Just before this MoaD/ThiS family protein ends in a pair of glycines, an isoleucine sits in a loop between an arginine and a glutamine, a greasy side chain in polar company. It belongs to the site offered here to a nanobody, along with nearby strands and a short helix.

The target, from Pseudomonadota: MVSVTFISTFRPALGGADALEIEAKTLRELMRKLVKKYPRLQKHIDEGIALAVDGEIYRDNWDVEIPDGSEVYLMPRIQGG

The starting nanobody: QVQLAETGGGLVQPGGARTLSCAASESISSFYILGWYRQAPGKPRELVAEILDNYRAFYGDSLKGRFTISRDNAANTVNLQMNNLAPEDTALYYCNAIRFAKGGRYDYWGQGTQVTVSS

In silico complex, binder last:
């Protein structure tokens, strides 16, 4: 199980939810399941997201494995500029 | 130990303006997300504004475009410019910062500064 929380600006896409638990082994699988449950998240993903897994930020490597019991935080992607 | 200090609160007449400032004890570039929240008596805390380290800003729905968040790297502050204030804006305003590091997400909060709009 992975605990997922979101930046406040994504809450409208979640119907007001701000946290959930979900089973996923990779960030790619996690993102796929999240969009299936909350289709409005797709636009945020298209605009660019980052995921923090236990405090380590990932922007491109979606095939990284997620340890069981990890915390994942979704937020808009930040590029320098 | 991260410390956030809000200033700029006080009594304001309806239609007035006020700028809140939040000073950080560390460089504000060390935080992924900086923000302002507010809490009126008897209400839950609500998002006012967030700003990312690339200056993208996001605002709570209830603000009607009257508020602007900005960051000032030279002064090491994050600021909230509030215009056309109304009694519904009366609240305790909190600075918030989020850092990601070993061990997870770290959230830091200031003690708050009161803004009171006379009715």
């Amino acid at each position: 199980m992975v605990s997922v929380t979101f930046i406040s600006t994504f809450r409208p896409a979640l119907g007001g939810a701000d946290a959930l638990e979900i089973e996923a082994k990779t960030l790619r699988e996690l993102m796929r399941k999240l969009v299936k449950k909350y289709p409005r998240l797709q636009k945020h993903i298209d605009e660019g997201i980052a995921l923090a897994v236990d405090g380590e930020i990932y922007r491109d490597n979606w095939d990284v494995e997620i340890p069981d019991g990890s915390e994942v935080y979704l937020m808009p992607r930040i590029q320098g500029g | 130990q991260v410390q956030l200090a809000e200033t700029g609160g006080g009594l304001v007449q309806p239609g007035g303006a006020r700028t809140l400032s939040c000073a950080a004890s560390e460089s504000i570039s060390s935080f992924y997300i900086l923000g302002w929240y507010r809490q009126a008596p008897g209400k839950p805390r609500e998002l006012v504004a967030e700003i990312l380290d690339n200056y993208r800003a996001f605002y709570g729905d209830s603000l009607k475009g009257r508020f602007t968040i900005s960051r000032d790297n030279a002064a090491n502050t994050v600021n909230l410019q509030m215009n056309n204030l109304a009694p519904e804006d009366t609240a305790l305003y909190y600075c918030n910062a989020i850092r990601f590091a070993k061990g997870g997400r770290y959230d830091y909060w200031g003690q708050g500064t009161q803004v009171t709009v006379s009715s």

Every structure and outcome below reflects how a prediction model sees the interface, and none comes from an experiment. Each design applies one or more swaps to the parent, the best sequence so far, and is judged against it. Residues are numbered sequentially along each chain, with no antibody numbering scheme.

## Asparagine at 53

D53N, in CDR2, gives a predicted gain and becomes the parent. The starting nanobody has no reliable placement on the target, whereas this one settles with N53 grazing the target's I78. So light a touch hardly explains the change, though removing a charge beside a hydrophobic side chain may help.

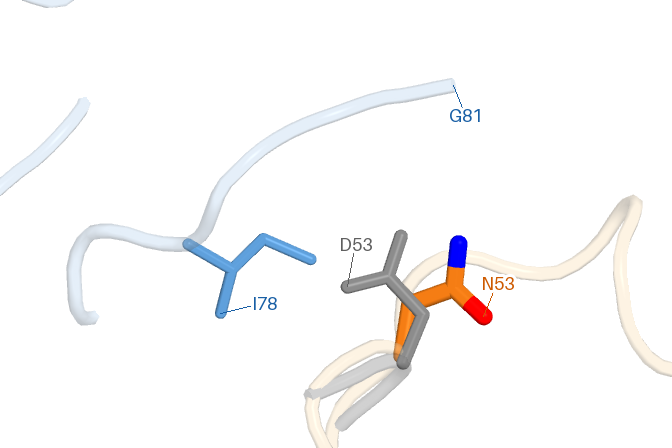
D53N near target I78 and G81, with the old side chain gray, the new one orange and target residues blue. Dashes in these pictures mark polar contacts in a single prediction; a bond that most other predictions lack is treated as absent in the text.

## Aspartate at 54

Next door, N54D also has a positive predicted effect and is carried forward. Like asparagine, aspartate rests against target I78, but it adds a hydrogen bond to the backbone of target Q79. A carboxylate is a good acceptor for a backbone NH, which probably outweighs the nanobody's L52 losing touch with I78.

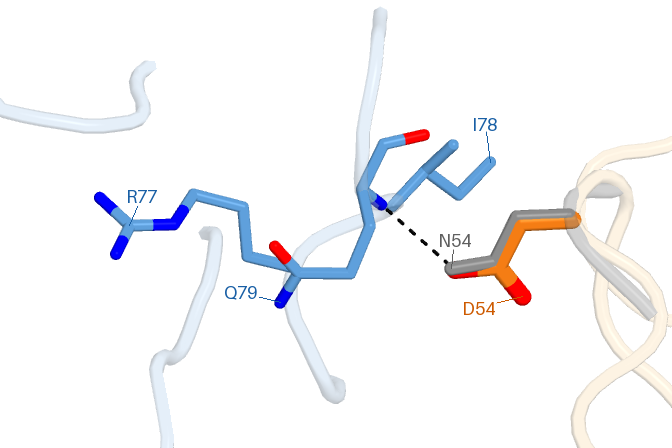
N54D beside target R77, I78 and Q79.

## Phenylalanine at 32

Y32F, in CDR1, is a predicted loss. Either ring lies against target I57, M75 and I78, but only tyrosine can hydrogen-bond to the backbone of target P76 and I78. The hydroxyl appears to pin that loop beside the ring, and Y32 stays.

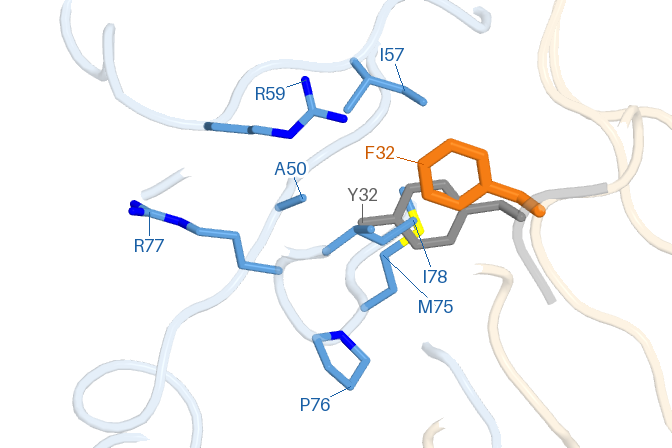
Y32F among target residues including I57, M75, P76 and I78.

## Arginine at 33

I33R brings a large predicted loss. The parent's isoleucine nestles against target I7 and Y73, and with arginine the model finds no convincing complex. A long, charged side chain is probably a poor fit for this hydrophobic spot.

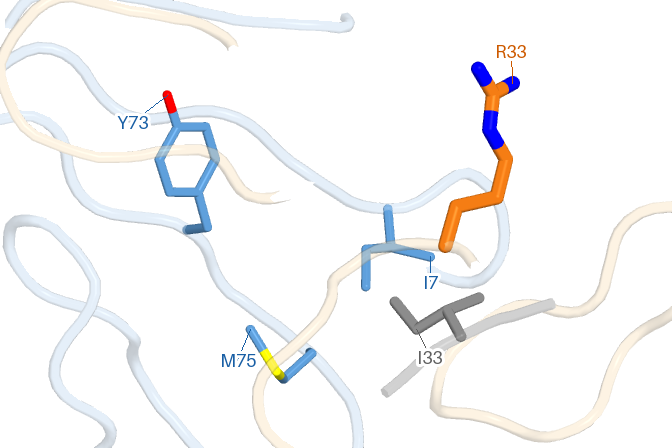
I33R with target I7, Y73 and M75.

## Glutamine at 54

The predicted effect of D54Q is negative. Glutamine keeps neither the contact with target I78 nor the bond to the Q79 backbone, perhaps because it is longer and uncharged. Elsewhere, the nanobody's L52 regains I78, while E50 and R105 hydrogen-bond to target T9 and T5 respectively, but these evidently do not compensate.

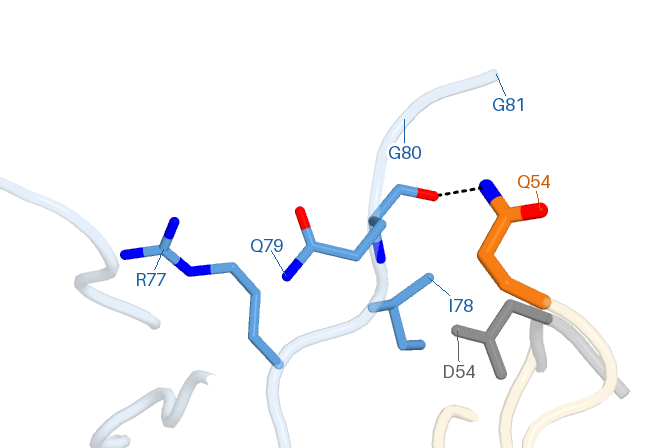
D54Q alongside the target's tail, from R77 to G81.

## Tryptophan at 33

With I33W, the predicted effect is strongly negative. The fit against target I7 and Y73 gives way to an uncertain complex, as it does with arginine. Tryptophan is hydrophobic, so charge cannot be the whole story: both replacements are bigger than isoleucine, suggesting limited room.

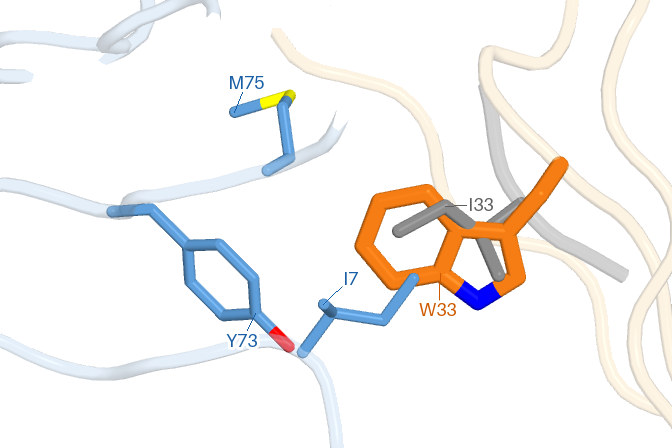
I33W with target I7, Y73 and M75.

## Asparagine at 105

R105N, in CDR3, produces a predicted gain and gives us a new parent. Arginine leans on target Y73, whereas asparagine sits against the target's D54 and hydrogen-bonds to the backbone of its G55 and E71. The nanobody's I98 now covers Y73. A short amide can both donate and accept hydrogen bonds, which seems to suit this exposed backbone.

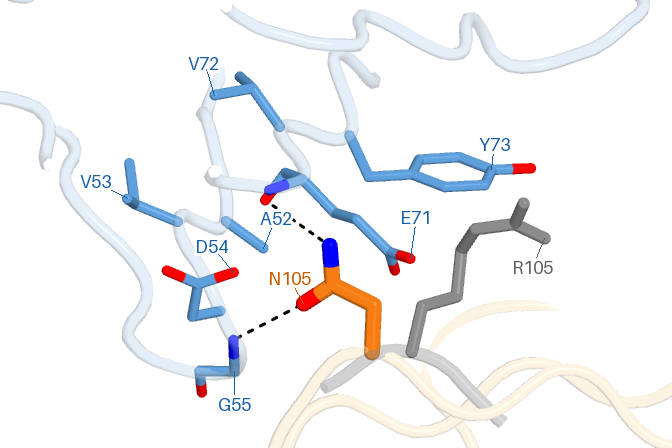
R105N near target residues including D54, G55, E71 and Y73.

## Leucine at 58

Back in CDR2, F58L comes out as a predicted loss. Phenylalanine spans target T9 and P76, while leucine reaches only T9. Aromatic rings stack well on proline, and losing that contact is the likely cost.

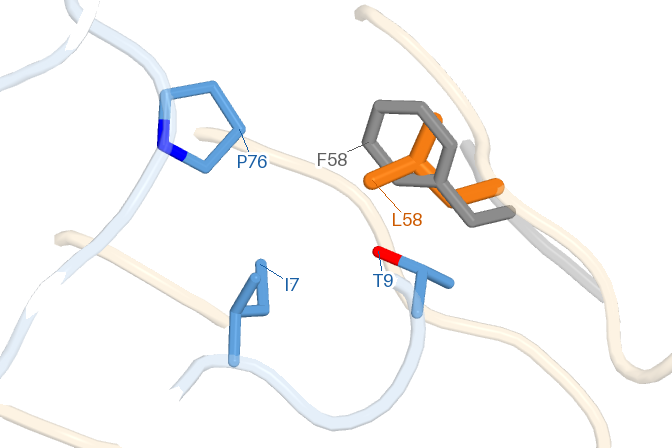
F58L with target I7, T9 and P76.

## Lysine at 105

For N105K, the predicted effect is negative. Lysine gives up the contact with target D54 and the backbone bonds to G55 and E71. It lies on target Y73 as arginine did, and the nanobody's I98 loses that ring. Despite the acidic residues nearby, short and polar seems to serve better than long and positive.

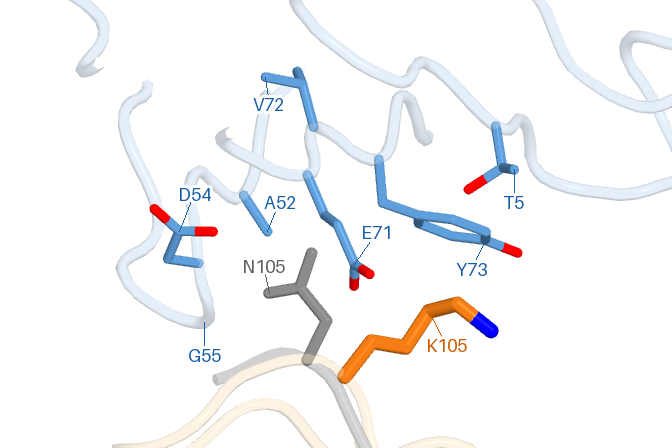
N105K near target residues including D54, G55, E71 and Y73.

## Phenylalanine at 52, proline at 105

L52F+N105P results in a large predicted loss, with no dependable arrangement of the chains. In the parent, L52 touches target P76 and N105 bonds to the target's backbone. Phenylalanine might crowd the former site, and proline lacks asparagine's amide and restricts CDR3, but the blame cannot be assigned to either swap.

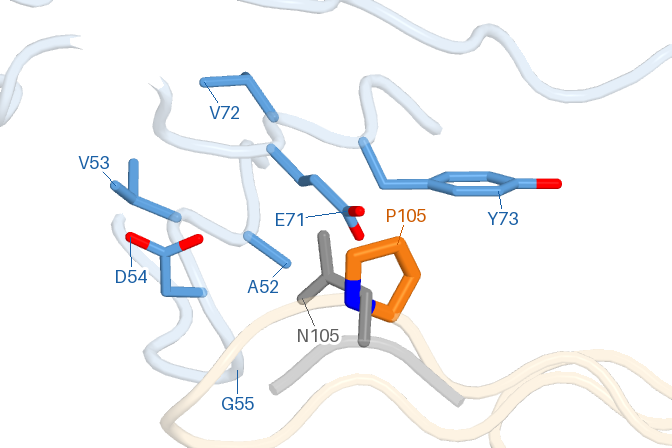
N105P, with the variant laid onto the earlier design's pose, near target D54, G55, E71 and Y73.

## Aspartate at 104

G104D, in CDR3, has a sharply negative predicted effect. Glycine only brushes target D54 and G55, yet replacing it leaves the nanobody without a clear placement. Aspartate may be repelled by the target's D54, or the loop may need glycine's flexibility.

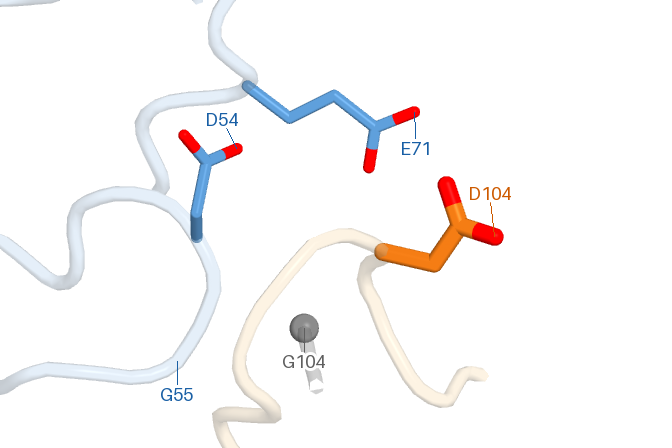
G104D, with the variant laid onto the earlier design's pose, near target D54, G55 and E71.

## Isoleucine at 56

A large predicted loss follows R56I in CDR2. Arginine hydrogen-bonds to the backbone of target R77, which an isoleucine side chain cannot do, and the model no longer settles on a complex. That bond may matter, though so may isoleucine's branched shape.

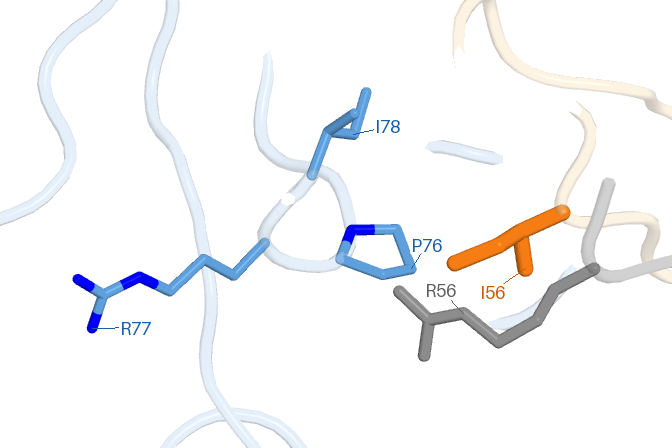
R56I beside target P76, R77 and I78.

## Leucine at 53, threonine at 107

N53L+D107T yields a predicted gain, and both swaps enter the parent. Leucine sits properly against target I78, which asparagine only skimmed, and the nanobody's N105 adds a bond to the backbone of target A52. Position 107, in CDR3, makes no lasting target contact before or after. Better hydrophobic packing is a tempting explanation, but neither swap is tested alone.

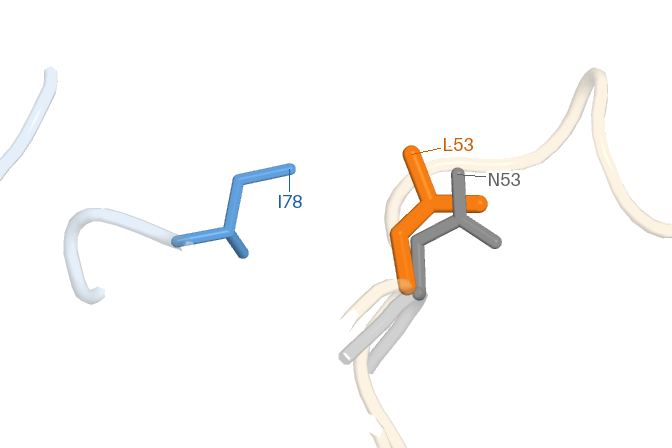
N53L next to target I78.

## Methionine at 54

The predicted effect of D54M is heavily negative. Methionine lets go of target I78 and Q79, and the disruption spreads: the nanobody's Y32 loses its bonds to the P76 and I78 backbone, and E50 its bond to the T9 backbone. New contacts from L52 to target I7 and from Y55 to target I78 suggest a shifted nanobody.

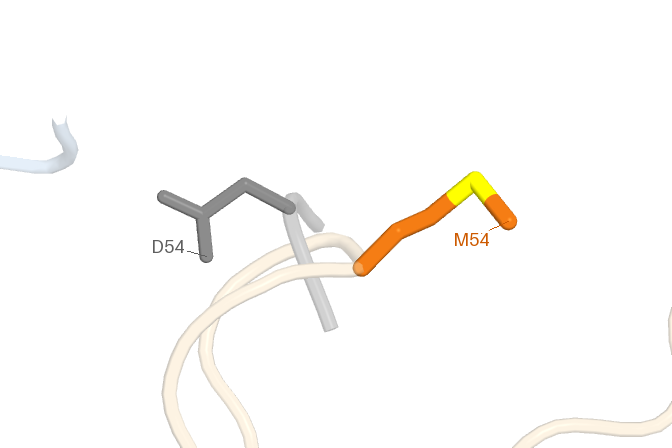
D54M, with the old binder laid onto the new pose and no target residue close enough to draw.

## Tyrosine at 54

D54Y, too, is a large predicted loss. Tyrosine holds neither target I78 nor Q79, the nanobody's Y32 again loses its backbone bonds, and L52 picks up target I7. The resemblance to methionine suggests that a short residue at 54 helps keep the target's tail lined up with Y32.

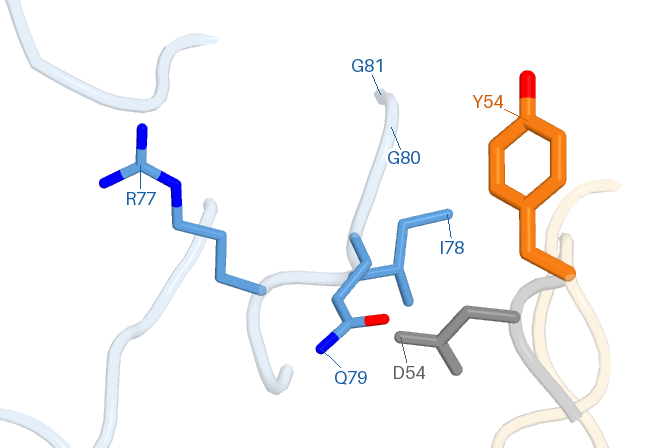
D54Y alongside the target's tail, from R77 to G81.

## Serine at 54, glutamine at 56

D54S+R56Q has a negative predicted effect, so the parent stands. Serine still touches target I78 but misses the Q79 backbone, and glutamine drops arginine's bond to the backbone of target R77. Either missing bond could account for the result.

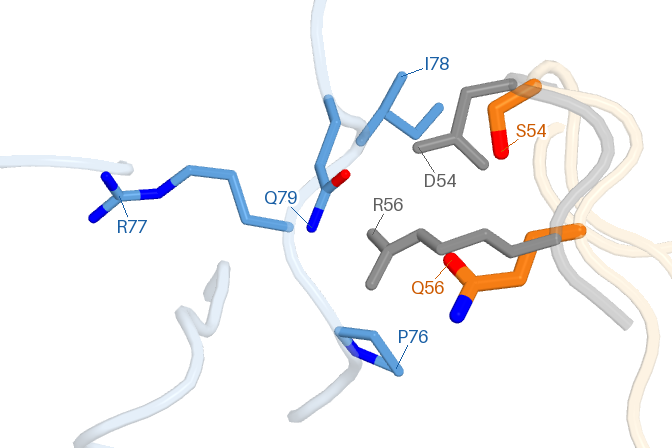
D54S+R56Q beside target P76, R77, I78 and Q79.

## What this target wants

The best design carries D53L+N54D+R105N+D107T relative to the start, a large predicted gain with a confidently modelled interface.

Its sequence: QVQLAETGGGLVQPGGARTLSCAASESISSFYILGWYRQAPGKPRELVAEILLDYRAFYGDSLKGRFTISRDNAANTVNLQMNNLAPEDTALYYCNAIRFAKGGNYTYWGQGTQVTVSS

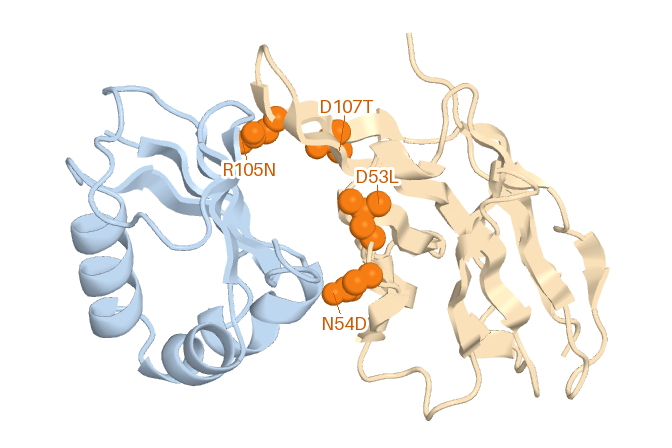
The whole final complex, with the target pale blue, the binder pale orange and side chains that differ from the start as orange spheres.

The predictions favor hydrophobic cover combined with hydrogen bonds to the target's backbone. Along the target's tail, that means nanobody L52 and L53 against I78, an aromatic F58 on P76, and polar groups from Y32, D54 and R56 gripping the main chain. Over the strands, they favor a compact hydrophobe at 33 and a short amide at 105. The nanobody's I98 and F100 also cover the strands, while Y37, L47 and E50 meet target S8, although no swap tests these positions.

The changes to avoid, going by the same predictions, are large side chains at 33, longer ones at 54, long cations at 105, aspartate in place of G104, isoleucine at 56, and removal of the hydroxyl at 32 or the ring at 58.